Interviewer: Which surface of the target does this binder cover?

Designer: A mostly helical face and an adjoining loop on a hemerythrin-like domain-containing protein from unclassified Betaproteobacteria. The structures are predictions, and every verdict on binding is computed from them rather than measured.

Interviewer: The target sequence is: MAEFFWTDDLCTGSPLIDEDHRRLIAYVNALFEAMETAGPSDAMREAMSDLVQYTREHFGREEAEMERVRYVASLAHKSEHTNLMRQIVALKEMLESGGKINVPAVEAFLSEWLREHIVRSDSKLAAALERGARAV

The binder, a nanobody, starts as: QVQLVESGGGLVQAGGSLRLSCAASGFTSGRGEEAWYRQAPGKEREWVAAIILLIDEIKYADSVKGRFTISRDNAKNTVYLQMNSLKPEDTAVYYCYVGSLREYWGQGTQVTVSA

Folding the sequences together gives this model.
């Protein structure tokens, strides 16, 4: 059974960002558990829909913070958000139409995407937010 | 650092074949889609073929169906485009594309099909 574990390298040092990421990981793991049951189901569709909803809300909060501090890398960071959202919305729509997904590929994709985004992009944002708070 | 390196382009007579390769390296994030695009002079870049990894589907543009085949070799981390029955209108720069954390593009490889 696949599971996305919290590890120390995911910690950005921002308590608010790290709290959001722990919740996001919980939604991802709920989806992984639902996907590892047999076939498309209401539970899988609900878990996917919940993940899409939470991810949109989480990205909205990050983007608001980027605007507040006039984050210099905001366009590149938002581009990563847009790319994930497009792909998970497409997965949600495939499930809602009764289609099938490639469970091992989805698990690898989400795990690797989230780890890379958090470690590289969100860590830089967290550092910029810390500098902005000190300057105020 | 992510790199996509295309190879296998060149000059070929109409009716001939070429096999393009796209070697991927430096990826630390999952890939949702692998595709080939092409751009003829004075035209916009157009989609040719894709492997949609997240749903296990392969799709082709109508203009290449039955002539082109996209495939991948997981062990070599490489995507191929086998192009058969080539026509002068297939002349273009062919680009490898990967949709993952971001959109990644190769630098392109020229395919020229002479009458």
């Amino acid at each position: 059974m696949a599971e996305f574990f919290w590890t120390d390298d995911l910690c950005t040092g921002s308590p608010l960002i790290d709290e959001d990421h722990r919740r996001l990981i919980a939604y991802v793991n709920a989806l992984f558990e639902a996907m590892e049951t047999a076939g498309p189901s209401d539970a899988m569709r609900e878990a996917m829909s919940d993940l899409v909803q939470y991810t949109r809300e989480h990205f909205g909060r990050e983007e608001a913070e980027m605007e507040r501090v006039r984050y210099v890398a905001s366009l590149a960071h938002k581009s990563e958000h847009t790319n994930l959202m497009r792909q998970i919305v497409a997965l949600k729509e495939m499930l809602e139409s009764g289609g099938k997904i490639n469970v091992p590929a989805v698990e690898a994709f989400l795990s690797e995407w989230l780890r890379e985004h958090i470690v590289r992009s969100d860590s830089k944002l967290a550092a910029a937010l810390e500098r902005g708070a000190r300057a105020v | 650092q992510v790199q996509l390196v295309e190879s296998g382009g060149g000059l070929v007579q109409a009716g001939g074949s070429l096999r393009l390769s796209c070697a991927a390296s430096g990826f630390t994030s999952g890939r949702g889609e692998e595709a080939w695009y092409r751009q003829a002079p004075g035209k916009e870049r157009e989609w040719v073929a894709a492997i949609i990894l997240l749903i296990d589907e392969i799709k082709y543009a109508d203009s290449v169906k039955g002539r082109f085949t996209i495939s991948r070799d997981n062990a070599k981390n490489t995507v191929y485009l086998q192009m058969n029955s080539l026509k002068p209108e297939d002349t273009a720069v062919y680009y490898c594309y990967v949709g993952s954390l971001r959109e990644y593009w190769g630098q392109g490889t020229q395919v020229t099909v002479s009458a």

Numbering is sequential along each chain, with no antibody scheme. Each step mutates the parent sequence, the best binder so far.

First come Y to K at position 97, L to Q at 101 and R to E at 102, all in CDR3. Y97 grazes target R86. L101 rests against target E80, W113, E116 and H117, its backbone hydrogen-bonding to N83, and R102 forms a salt bridge with target E80. Does the variant lose or gain affinity?

Designer: It loses predicted affinity, and no reliable pose emerges. Placing glutamate near target E80 may cause repulsion, but the three effects cannot be separated.

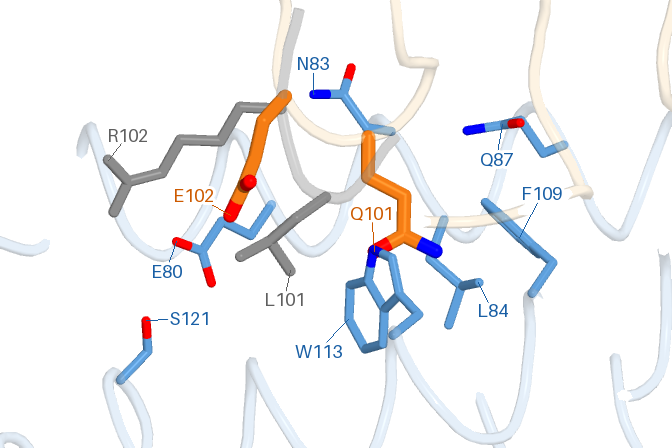
L to Q at position 101 and R to E at 102, overlaid on the parent pose, with old side chains gray, new ones orange and target residues, including E80 and W113, blue. Each close-up shows one of several predicted models, with close polar atoms joined by dashes; the description keeps to bonds found in a majority of the models.

Interviewer: Next is L to Y at position 54, in CDR2. The leucine nestles among target L91, A105, V106 and F109, with a backbone-to-backbone hydrogen bond to N102. Is that good or bad news for binding?

Designer: Bad news, by prediction. The variant cannot be placed with confidence. A larger, hydroxyl-tipped ring probably fits this hydrophobic patch poorly.

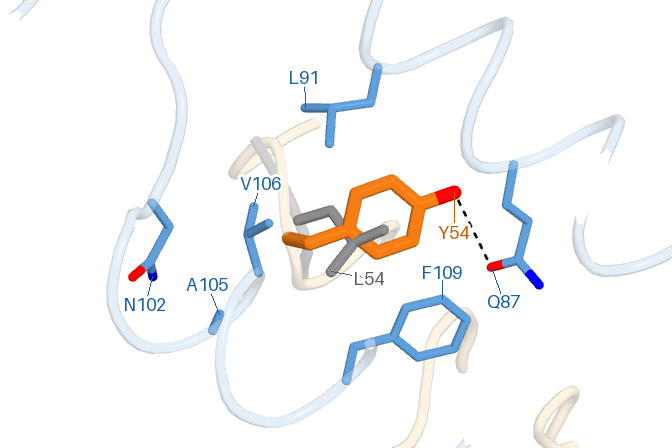
L to Y at position 54, beside target L91, A105, V106 and F109.

Interviewer: Take G to E at position 30, R to L at 31 and Y to T at 97. In CDR1, the G30 backbone hydrogen-bonds to target E112 and R31 brushes target F109, while Y97 grazes target R86. Would binding be better or worse?

Designer: Worse in the prediction, with an uncertain pose. The new glutamate might repel target E112, though any of the mutations could contribute.

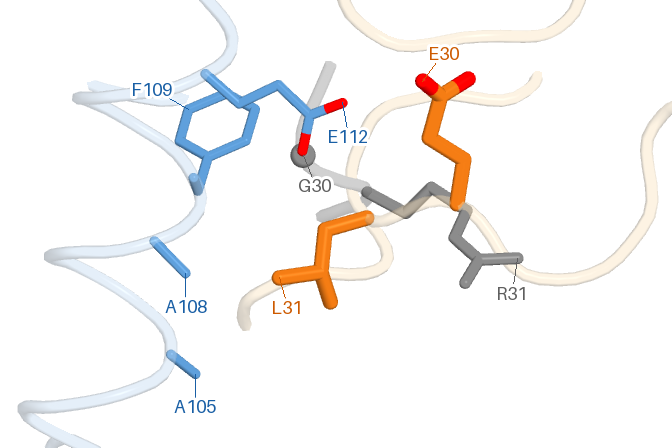
G to E at position 30 and R to L at 31, near target F109 and E112.

Interviewer: Now D to E at position 56, L to I at 101 and R to P at 102. D56 leans on target N102, L101 lies against the target's W113 region, and R102 pairs with target E80. Is affinity lost or gained?

Designer: A loss is predicted, without a dependable pose. Proline cannot keep the salt bridge and may distort CDR3, but its effect is not isolated.

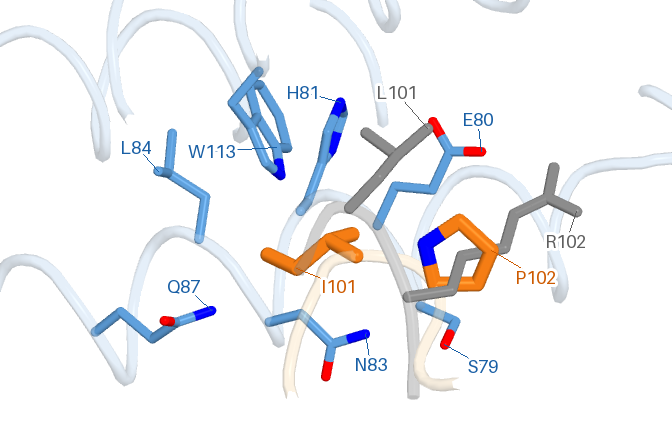
L to I at position 101 and R to P at 102, overlaid on the parent pose near target E80, N83 and W113.

Interviewer: E to Y at position 103 replaces a CDR3 glutamate that forms a salt bridge with target R86. Good news or bad?

Designer: Bad for predicted binding. The pose is unresolved, so I can only infer that a bulky ring is hard to accommodate at this polar spot.

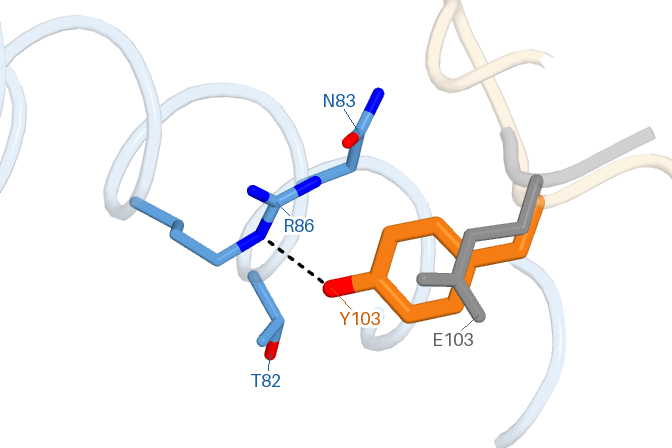
E to Y at position 103, beside target T82, N83 and R86.

Interviewer: What about L to S at position 54, where leucine contacts target L91, A105, V106 and F109? Better or worse?

Designer: Predicted binding is far worse, with no trustworthy pose. Serine is probably too small and polar to cover the patch. Together with tyrosine, it suggests that both size and hydrophobicity matter.

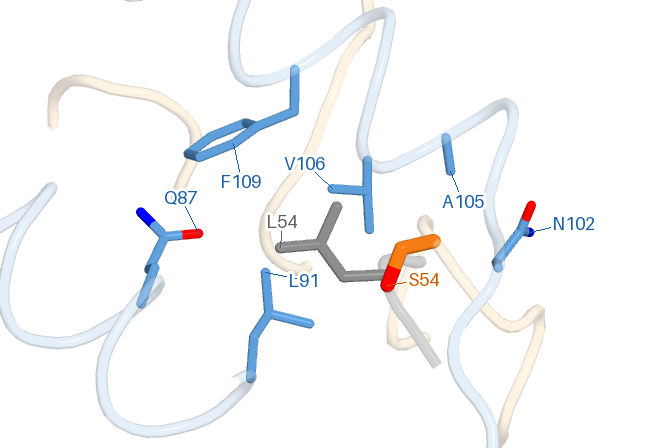
L to S at position 54, overlaid on the parent pose near target L91, V106 and F109.

Interviewer: This step combines G to F at position 30, G to F at 99 and E to I at 103. The G30 backbone bonds to target E112, G99 skims target Q87, and E103 pairs with target R86. Does affinity fall or rise?

Designer: It is expected to fall, and the placement is unclear. Two rings replacing glycines could crowd the loops, but no single mutation can be blamed.

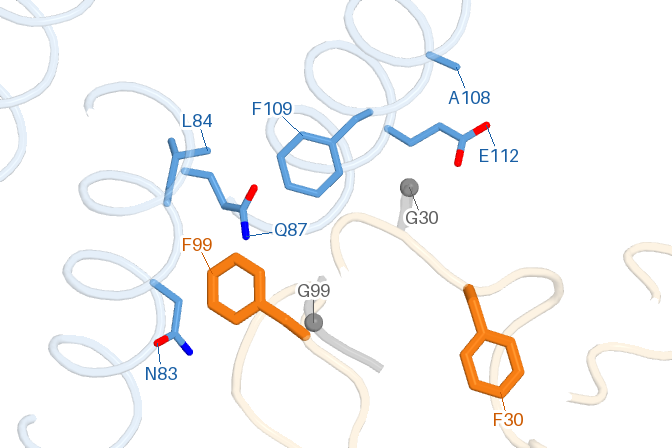
G to F at positions 30 and 99, near target N83, Q87, F109 and E112.

Interviewer: And G to Y at position 99 alone, where the CDR3 glycine just reaches target Q87? Is that good or bad news?

Designer: Bad news for modelled binding, again without a reliable pose. The space may not suit a broad, rigid ring.

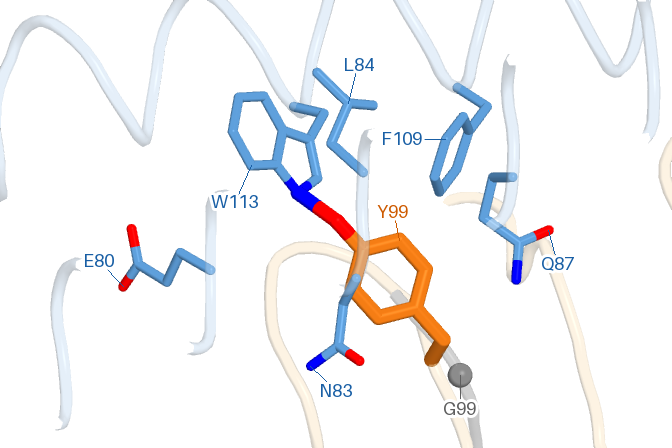
G to Y at position 99, near target N83, Q87 and F109.

Interviewer: G to A at position 32 changes a CDR1 residue that hardly meets target Q87 and F109. Would the binder do better or worse?

Designer: Better, the prediction says, and this becomes the parent sequence. Alanine settles against both residues, its methyl group probably filling a small gap. Backbone hydrogen bonds shift too: binder S100 switches from target Q87 to N83, and binder L101 gains one to target W113.

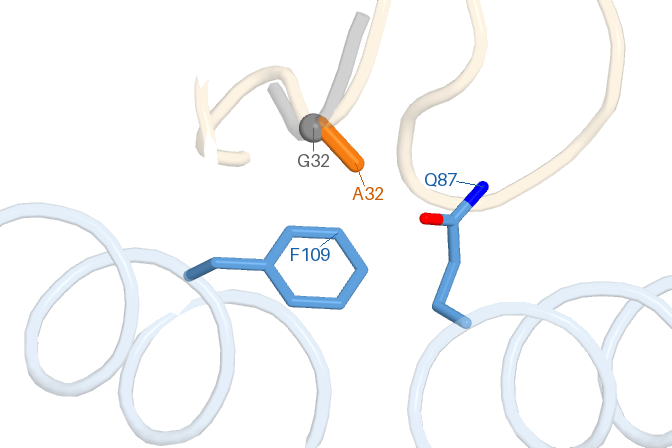
G to A at position 32, beside target Q87 and F109.

Interviewer: Next is E to Q at position 103, the salt-bridge partner of target R86. Is affinity lost or gained?

Designer: Neither, as computed, so the parent sequence stays. Glutamine only brushes target N83 and R86. The salt bridge seems dispensable, which suggests that tyrosine's trouble is more than lost charge.

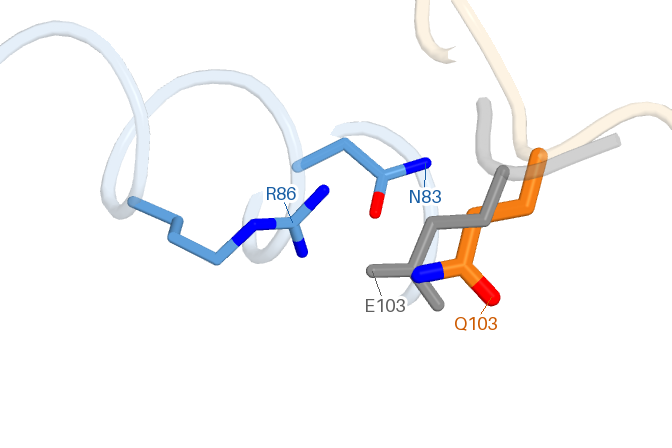
E to Q at position 103, beside target N83 and R86.

Interviewer: S to G at position 29 removes a side chain in faint contact with target E112 and E116. Good or bad news?

Designer: Neither for predicted binding, and it is not kept. Glycine still grazes target E112. Binder S100 and L101 lose backbone hydrogen bonds, apparently at little cost.

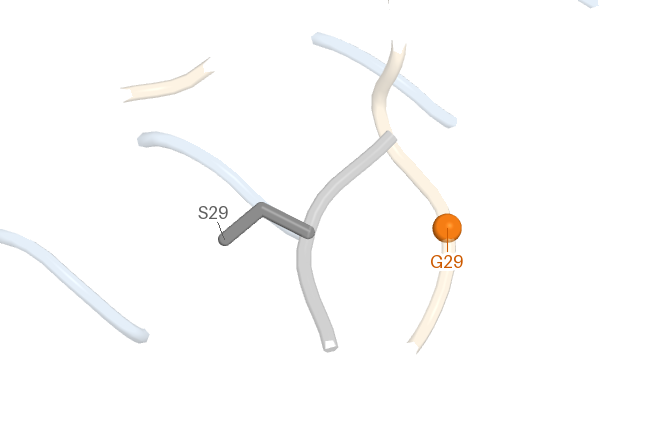
S to G at position 29, with the old binder overlaid on the new pose.

Interviewer: Would binding be better or worse after R to L at position 31, where arginine skims target F109?

Designer: It is predicted to be similar, so arginine stays. Leucine makes equally little contact, which may be why its hydrophobicity adds nothing.

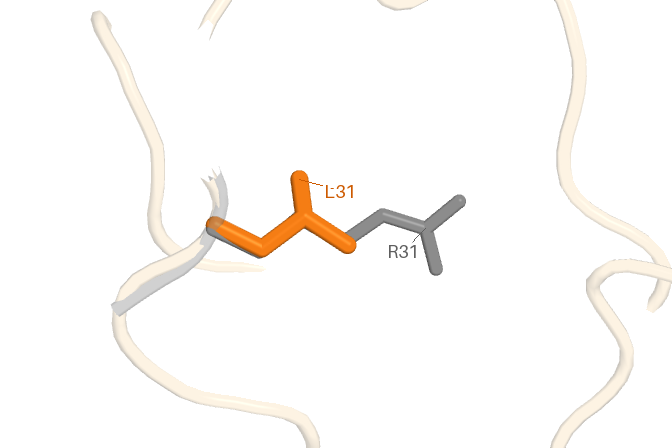
R to L at position 31, with no target residue near enough to draw.

Interviewer: Now S to A at position 100, whose backbone hydrogen-bonds to target N83. Does it lose or gain affinity?

Designer: It gains predicted affinity and joins the parent sequence. The same backbone bond remains, so the contacts do not explain the gain. Perhaps alanine avoids the cost of burying an unpaired hydroxyl.

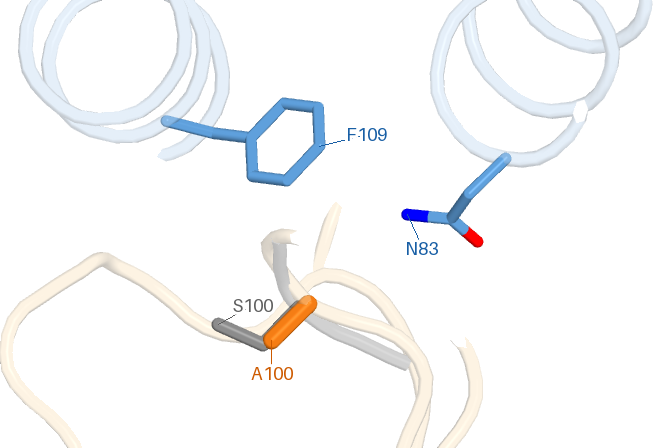
S to A at position 100, near target N83 and F109.

Interviewer: Consider L to V at position 101. Leucine touches target E80, W113, E116 and H117, its backbone bonding to W113. Is the news good or bad?

Designer: Neither, by prediction, and the parent sequence is unchanged. Valine keeps contact with target W113 and E116. Binder T28 and G30 lose hydrogen bonds while binder L53 gains one to target N102, so the changes may balance.

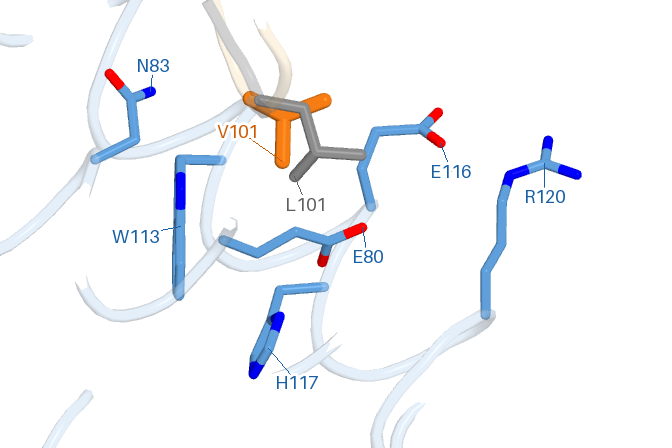
L to V at position 101, near target E80, W113, E116 and H117.

Interviewer: What of R to K at position 31, again at the fringe of target F109? Better or worse?

Designer: Modelled binding is about the same, and lysine is not carried forward. It too only grazes target F109. Binder E33 and Y97 lose their bonds to target R86, without an evident penalty.

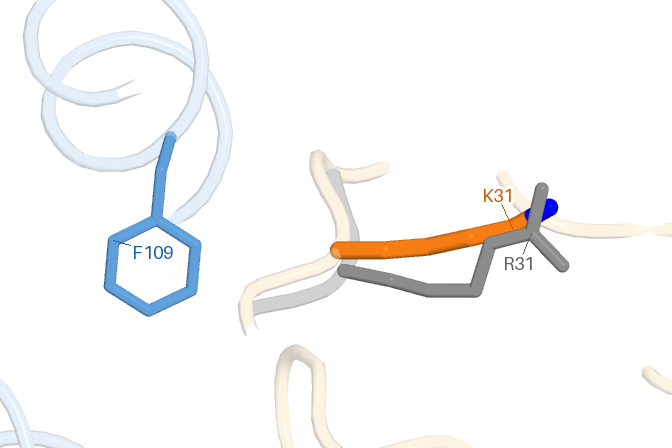
R to K at position 31, beside target F109.

Interviewer: This step has I to N at position 52, G to Q at 99 and L to V at 101. I52 has no steady target contact, G99 brushes target N83, and L101 lies against target E80, W113, E116 and H117. Is affinity lost or gained?

Designer: A large gain is predicted, and all three enter the parent sequence. Binder N52 hydrogen-bonds to target Q87. Q99 fits against target N83 and Q87 and hydrogen-bonds to R86 and Q87. V101 contacts target E80, E112, W113 and E116, its backbone bonding to N83.

Binder E103 loses its salt bridge. Amides both donate and accept hydrogen bonds, so they plausibly suit this polar stretch of helix, but this step alone cannot divide the credit.

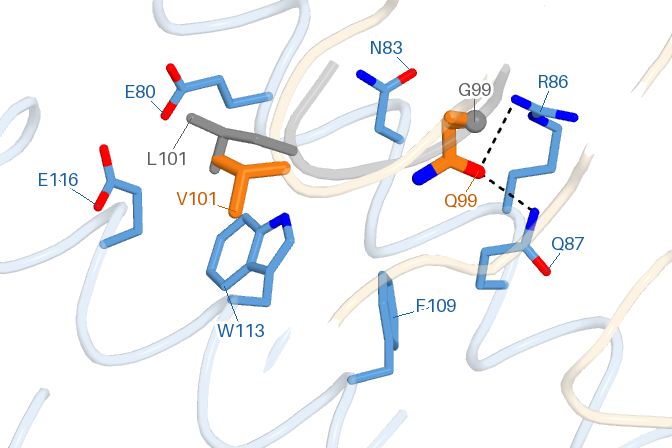
G to Q at position 99 and L to V at 101, near target N83, R86, Q87 and W113.

Interviewer: E to N at position 33 replaces a CDR1 glutamate that forms a salt bridge with target R86. Good news or bad?

Designer: Bad for predicted binding, so glutamate stays. Binder N33 hydrogen-bonds to target Q87 instead, while binder N52 and L54 lose their contacts with that residue. This rearrangement may matter alongside the charge, since the same bridge disappears harmlessly with lysine at position 31.

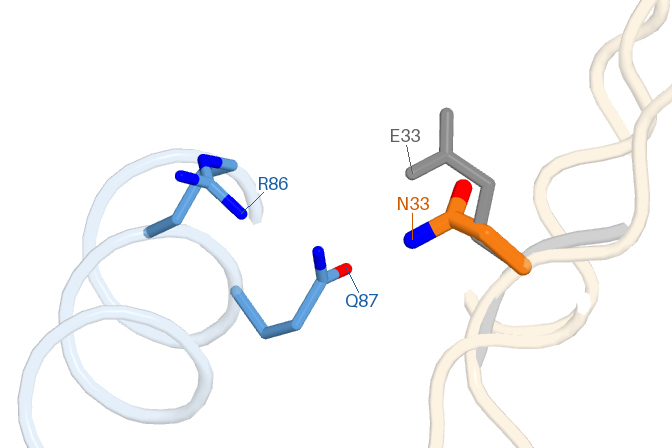
E to N at position 33, beside target R86 and Q87.

Interviewer: Take Q to G at position 99. Glutamine lies against target N83 and Q87 and bonds to R86 and Q87. Would binding be better or worse?

Designer: Worse, as modelled, so glutamine stays. Glycine makes no steady contact, and binder Y97 loses its hydrogen bond to target R86. This isolates a contribution from glutamine, probably through its reach and hydrogen bonding.

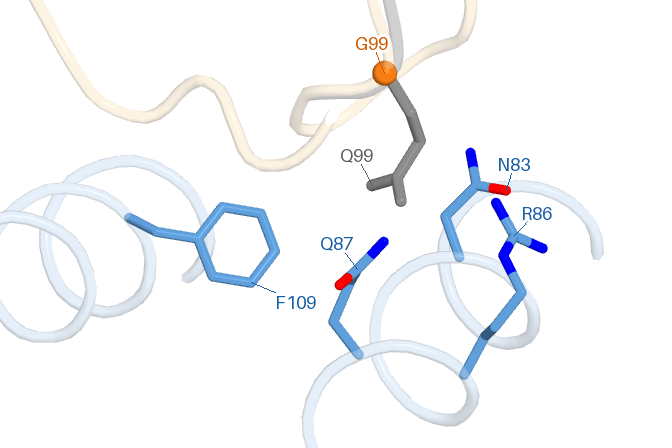
Q to G at position 99, near target N83, R86, Q87 and F109.

Interviewer: Which design is best overall?

Designer: The one with G to A at position 32, I to N at 52, G to Q at 99, S to A at 100 and L to V at 101. It is predicted to bind far better than the start, with a confidently modelled interface.

Its sequence is: QVQLVESGGGLVQAGGSLRLSCAASGFTSGRAEEAWYRQAPGKEREWVAAINLLIDEIKYADSVKGRFTISRDNAKNTVYLQMNSLKPEDTAVYYCYVQAVREYWGQGTQVTVSA

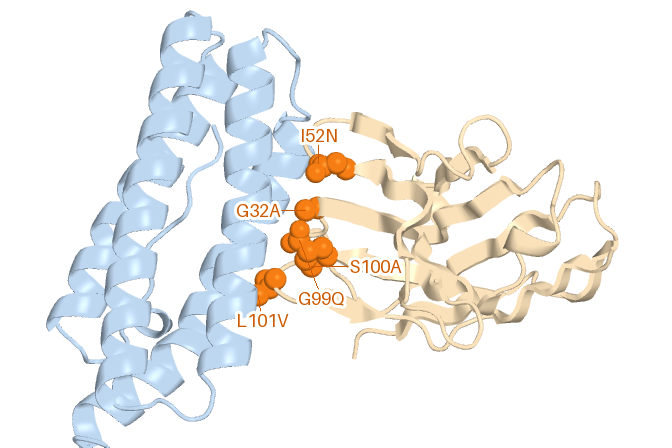
The whole final complex, with the target pale blue, the binder pale orange and side chains that differ from the start as orange spheres.

Interviewer: So what does this target want from a binder?

Designer: The predictions favor aliphatic side chains on its hydrophobic patch: binder L54 against target L91, A105, V106 and F109, with binder I55 beside target L91 and M94. Around target N83, R86 and Q87, they favor polar partners, notably binder Q99 and E33. Binder N52 and Y97 join that network, though neither is tested alone.

Alanine is favored at binder positions 32 and 100, and either leucine or valine at 101 suits target W113. Binder R102 pairs with target E80 and E116, while binder T28 and S29 hydrogen-bond to target E112.

The predictions argue against serine or tyrosine at binder position 54, tyrosine at 99 or 103, asparagine at 33, and a return to glycine at 99.